The target is a VOC family protein from Actinomycetes.

Target sequence: MTATLSFTCTTIDAADPPTLAQFYSRLLGWQIYHSDADYAMVGDGHTTLCFGAVAGHTPPRWPDDPGHPKRVHFDLAVDDLAAATARAVELGATLPDFQPGADPDWAGHQPWTIVLDPEGTPICLNIAAPQ

Starting binder: NQPKKRALLLVVEYALKKGPEHALRILRQHLEKAIEAGDDVTAELARAMIEAVEKHRDDVEAIVRELRALVNQ

Backbone model:
């Protein structure tokens, strides 16, 4: 007998699931499937993000903390870097000072921008390039 | 309507991690909201899912099997 595995969602630990769900729903145009203090879910019919409340959750730092490094970030393709950055900040993201994507030695062909979601998870905004 | 059904399935399966009574509370909330919105598809599914959870309260595998069958009809 062989077990069947199905990928259902990515779950991110959070202090405030409803705030994250609302942020990603507005940023990506995704539907909120559920939202309460214990957990929240957003999706587009193909990908589902879940945010689960964890007592004492410590958000990641940017730049990375060597003793407590981040494990995840998101990559979003955008058609206008400045406009997408401004929209993300309007919705509750933070634009940190440290921007490796603005450095010509790091950015390569095109610049990219890091914004932090409401709980500090990095989101890399990339000009509409294939991932 | 299939994306709506799959979304509710994901919500309920996640809720079941906290037990069948928690899943029932979540389902009843979704049923109430669906009725208020005139969303007959979600309301009908939520009712059927409530019945499945109540029927199999102590058997999570049976619950999940029936919930998935309801979505795949």
């Amino acid at each position: 007998m062989t077990a069947t595995l199905s990928f259902t969602c990515t779950t991110i630990d959070a202090a405030d699931p409803p705030t994250l769900a609302q942020f990603y729903s507005r940023l990506l145009g995704w539907q909120i499937y559920h939202s309460d203090a214990d957990y929240a879910m957003v999706g587009d019919g193909h990908t589902t993000l879940c945010f689960g409340a964890v007592a004492g959750h410590t958000p990641p730092r940017w730049p990375d903390d060597p003793g407590h490094p981040k494990r995840v970030h998101f990559d979003l393709a955008v058609d206008d870097l400045a406009a997408a950055t401004a929209r993300a900040v309007e919705l509750g993201a933070t634009l940190p000072d440290f921007q490796p994507g603005a450095d010509p030695d790091w950015a390569g062909h095109q610049p990219w921008t890091i914004v932090l979601d409401p709980e500090g998870t990095p989101i890399c905004l990339n000009i509409a390039a294939p991932q | 309507n299939q994306p709506k059904k799959r979304a509710l399935l994901l919500v309920v399966e996640y809720a079941l991690k906290k037990g069948p009574e928690h899943a029932l509370r979540i389902l009843r909330q979704h049923l109430e909201k669906a009725i208020e919105a005139g969303d007959d598809v979600t309301a009908e599914l939520a009712r059927a899912m409530i019945e499945a959870v109540e029927k199999h309260r102590d058997d999570v595998e049976a619950i999940v099997r029936e919930l998935r069958a309801l979505v795949n009809q």

All structures and binding effects here are computed, not measured, and may be mistaken.

## Candidate 1

What does V to L at position 11, in the binder's first helix, do? It scores about level with the start, which remains the lead. Leucine keeps valine's packing against target H34 and M41 but loses Y33 and a backbone hydrogen bond to Y39. Binder K18 and H22 gain contacts with target Y39, which may compensate.

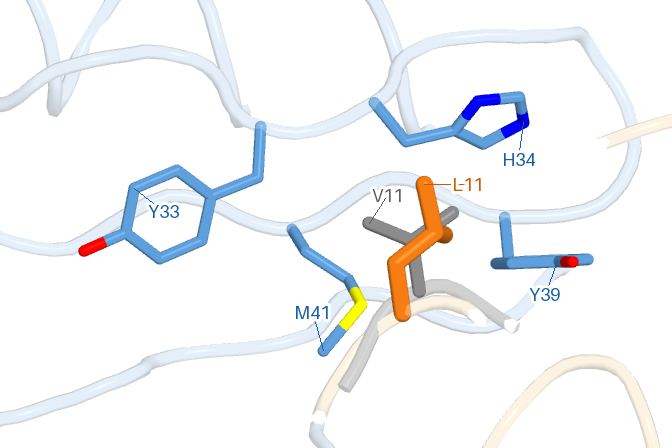
V to L at position 11, with the old side chain gray, the new one orange, and target Y33, H34, Y39 and M41 blue. These views use one predicted model apiece and draw its polar contacts as dashes; the text counts only contacts that most of the models share.

## Candidate 2

How does A to V at position 15, a turn further along, fare? Predicted binding is essentially unchanged, so alanine stays. It only grazes target Y39, and valine finds no lasting contact, although binder K18 now rests against that ring.

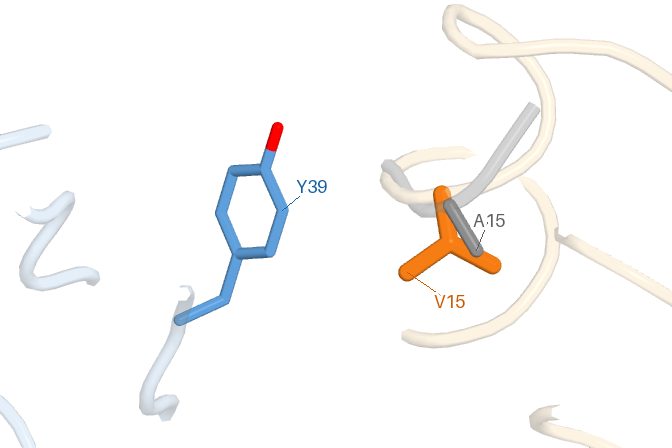
A to V at position 15, beside target Y39.

## Candidate 3

Does A to Q at position 37, in the second helix, matter? The candidate is comparable by the score and is set aside. Neither residue holds a contact with the target, and new packing between binder H30 and target H34 brings no evident benefit.

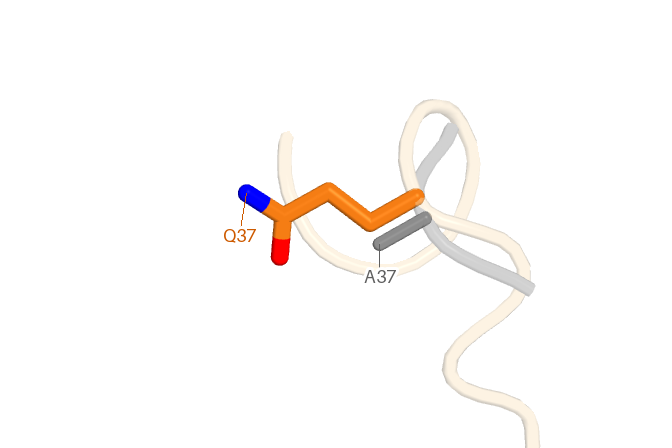
A to Q at position 37, with no target residue near enough to show.

## Candidate 4

What follows from I to V at position 26, also in the second helix? This is expected to be a stronger binder and becomes the current lead. Both side chains lie against target H34, so the contacts do not explain the gain. The shorter valine may simply fit more comfortably.

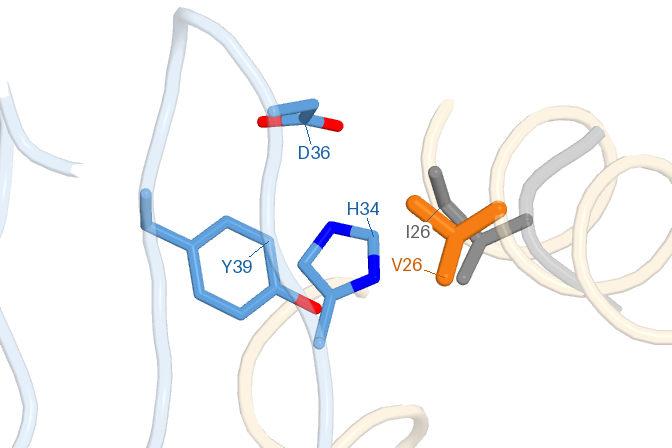
I to V at position 26, with target H34, D36 and Y39.

## Candidate 5

What happens with Y to Q at position 14, in the first helix? It scores far below the current lead. Tyrosine spans T11, Y39, M41 and C50 on the target's strands, whereas glutamine touches and hydrogen-bonds to Y39 alone. Binder V11 gains target M41 but loses its backbone bond to Y39. A small amide probably cannot cover this surface as a ring does.

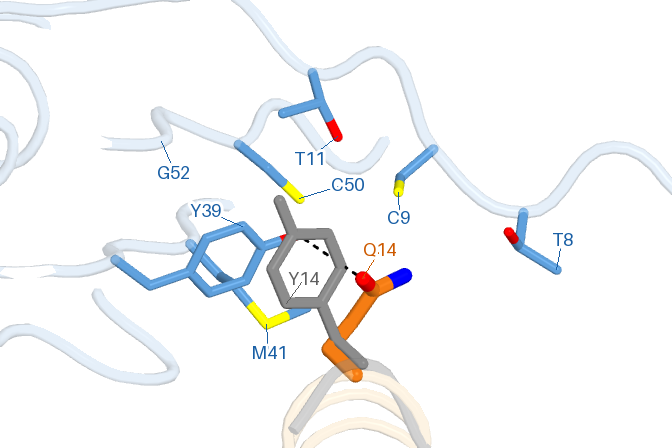
Y to Q at position 14, with target residues including T11, Y39, M41 and C50.

## Candidate 6

How do A to N at position 7 and V to W at position 26 fare together? They give a much poorer predicted binder. In the lead, A7 on the first helix meets target Y33 and V26 meets target H34, but this candidate cannot be placed reliably. Asparagine's polarity or tryptophan's bulk could be responsible, and the pair does not separate them.

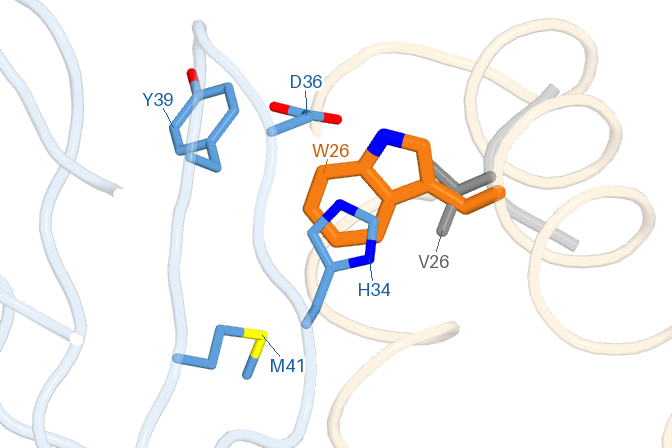
V to W at position 26, with target H34, D36, Y39 and M41.

## Candidate 7

What is the effect of A to S at position 69, in the fourth helix? The score hardly moves, and the lead stands. Neither residue steadily engages the target, so the added hydroxyl has no apparent partner there.

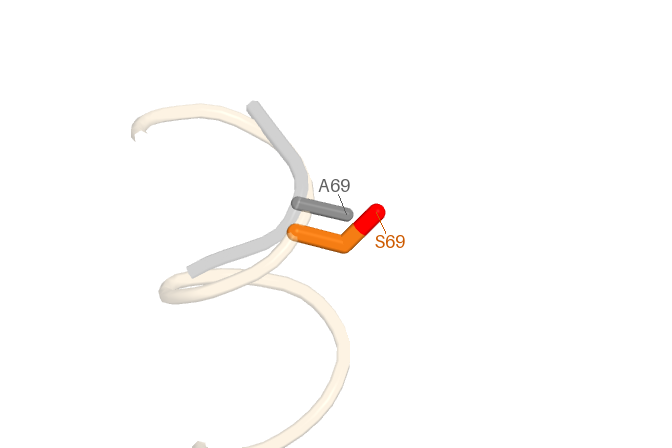
A to S at position 69, with no target residue in range.

## Candidate 8

What does A to L at position 15 bring? It is predicted to destabilize the complex greatly. Leucine rests on target Y39, as alanine does in the current lead, and binder V11, Y14 and K18 add contacts. However, binder L10 leaves target T8 and T48, and V11 loses its backbone bond to target Y39. The longer side chain may push the helix out of place.

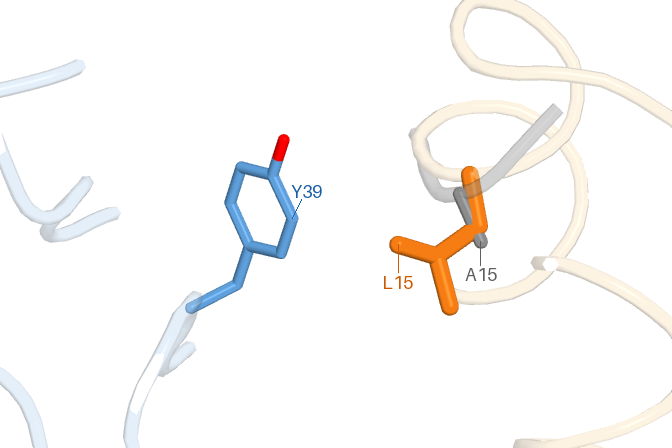
A to L at position 15, beside target Y39.

## Candidate 9

How does V to A at position 11 compare with the lead? It is inferior by the score. Alanine retains target H34 and the backbone bond to Y39 but no longer reaches Y33, while binder L10 loses target T48. Valine's two methyl groups seem to fill useful space.

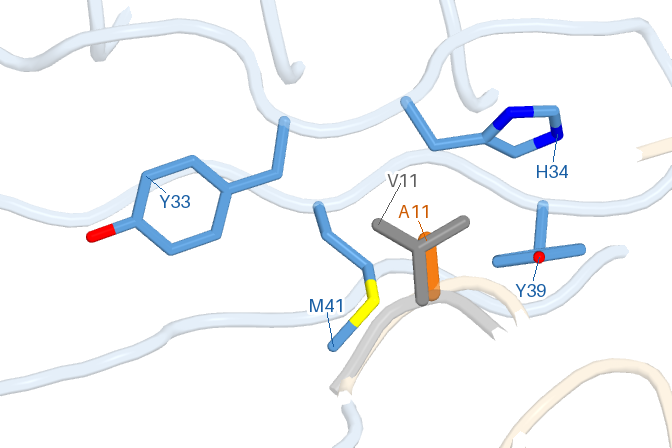
V to A at position 11, with target Y33, H34, Y39 and M41.

## Candidate 10

What if Y to Q at position 14 comes with K to R at position 18, both in the first helix? The result is expected to be a far weaker binder. Arginine leans on target Y39, where lysine only skimmed D38. Glutamine keeps target Y39 and M41 but loses T11 and C50. Since glutamine alone fares similarly, the missing tyrosine is the likely cause.

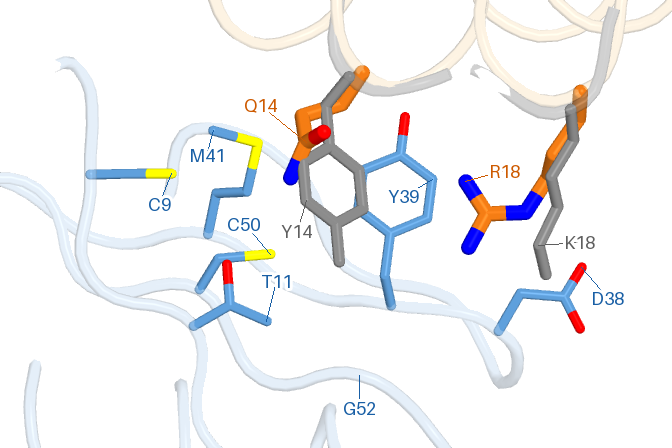
Y to Q at position 14 and K to R at position 18, with target residues including D38, Y39 and M41.

## Candidate 11

Where does H to Q at position 30, in the second helix, land? It scores below the current lead. Glutamine preserves the hydrogen bond to target H34 and adds one to the backbone of Y33, but histidine's packing against H34 disappears. That ring contact appears to be worth more than the extra bond.

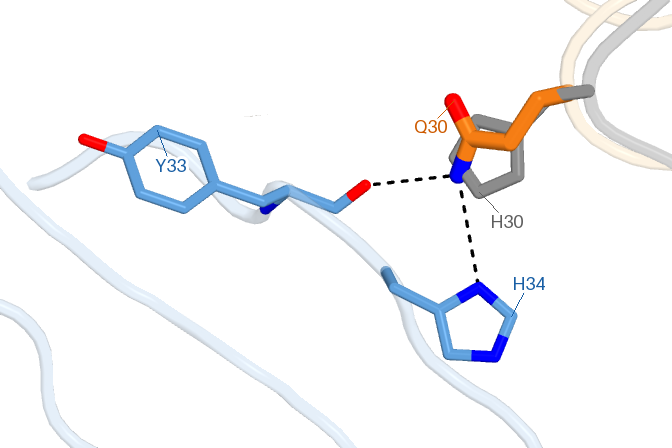
H to Q at position 30, with target Y33 and H34.

## Candidate 12

What comes of V to F at position 11? It is far inferior by the score. Valine nestles against target Y33 and H34 with its backbone bonded to Y39, while the phenylalanine candidate has no dependable binding arrangement. Given that leucine is tolerated, the rigid ring probably exceeds the available room.

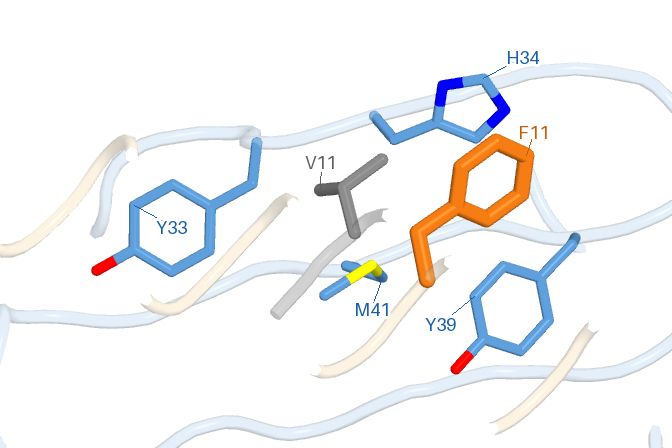
V to F at position 11, with target Y33, H34, Y39 and M41.

## Candidate 13

How does H to F at position 22, in the second helix, affect the complex? Predicted stability stays about the same, and the mutation is not kept. Phenylalanine maintains the contact with target Y39 and adds D38, but a nonpolar ring presumably offers a carboxylate little.

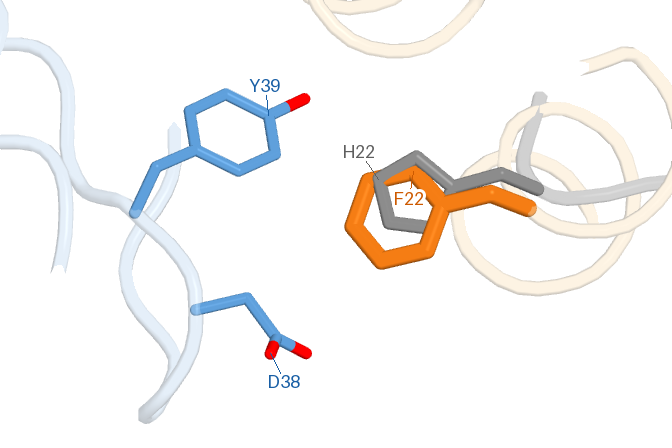
H to F at position 22, with target D38 and Y39.

## Candidate 14

What does A to I at position 7 do? It is predicted to stabilize the complex and is carried forward with V26. Both residues touch target Y33, but isoleucine offers the ring more hydrophobic surface. Binder L10 also trades target T8 for Y33 and M41, and binder Y14 gains target C9, suggesting a better-seated helix.

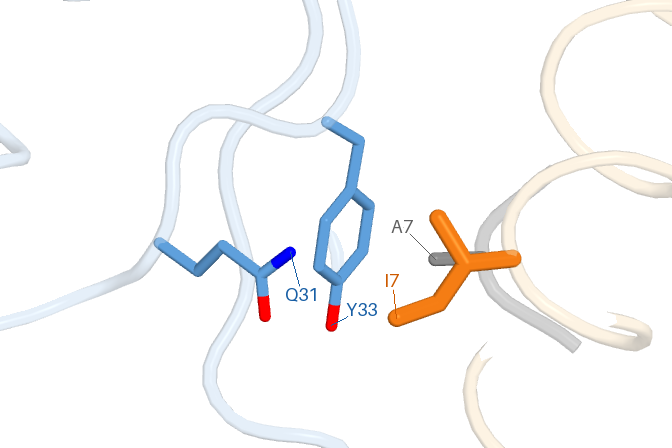
A to I at position 7, with target Q31 and Y33.

## Candidate 15

How does Y to M at position 14 turn out? It makes a poorer predicted binder. Methionine holds target C9 and M41 but gives up Y39, C50 and tyrosine's hydrogen bond to T11, though binder V11 picks up target M41. The drop is smaller than with glutamine, suggesting that hydrophobicity replaces part of tyrosine's role.

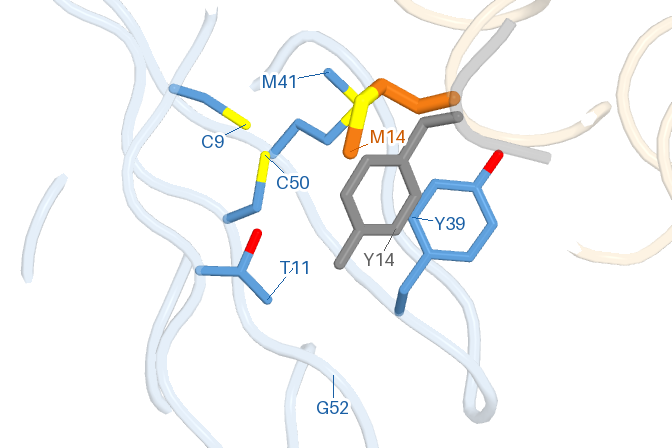
Y to M at position 14, with target residues including C9, T11, Y39, M41 and C50.

## Candidate 16

What results from K to Y at position 18 with H to K at position 22? The pair is superior by the score and enters the current lead. Where K18 scarcely reached target D38, Y18 hydrogen-bonds to its backbone and lies against both D38 and Y39. Binder K22 keeps the contact with target Y39 and replaces histidine's hydrogen bond to D38 with salt bridges to D36 and D38. A positive charge plausibly suits this acidic patch, but neither mutation can be credited alone.

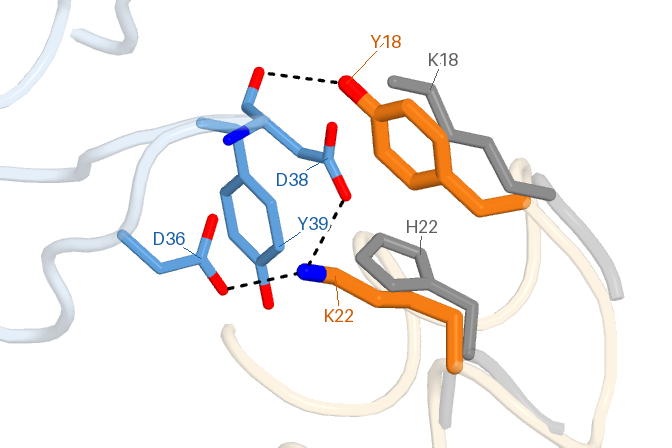
K to Y at position 18 and H to K at position 22, with target D36, D38 and Y39.

## Candidate 17

What is the effect of A to M at position 15? It scores below the current lead, so alanine remains. Methionine reaches target H34 as well as Y39. Yet binder V11 loses its backbone bond to Y39, and binder Y18 leaves target D38 and hydrogen-bonds to Y39 instead. As with leucine, extra length seems to disturb neighboring contacts.

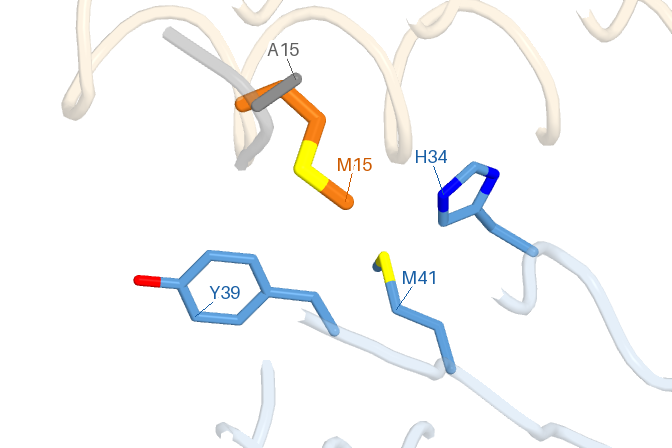
A to M at position 15, with target H34, Y39 and M41.

## What the predictions favor

The best design is candidate 16, which carries I7, Y18, K22 and V26 and scores far above the start.

Final binder: NQPKKRILLLVVEYALKYGPEKALRVLRQHLEKAIEAGDDVTAELARAMIEAVEKHRDDVEAIVRELRALVNQ

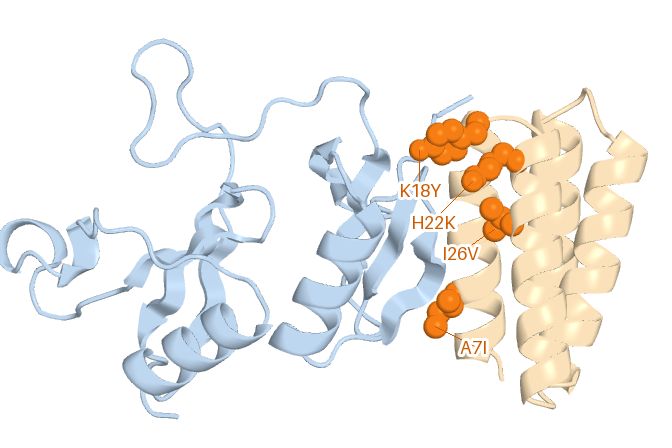
The final complex, with the target pale blue, the binder pale orange and side chains changed from the start as orange spheres.

The predictions favor a first helix that lays hydrophobic side chains across target Y33, H34, Y39 and M41. On the binder, this means isoleucine at 7, leucine retained at 10 and a medium aliphatic residue at 11. Tyrosine is preferred at 14, where it combines broad packing with a hydrogen bond to target T11. Near target D36 and D38, the favored pair is tyrosine at 18 with lysine at 22. Against target H34, the second helix does best with a compact valine at 26 and a histidine ring at 30.

The predictions argue against long side chains at binder position 15, alanine or phenylalanine at 11, losing the ring at 14 or 30, and combining asparagine at 7 with tryptophan at 26. The mutations at 37 and 69, away from the interface, make little difference.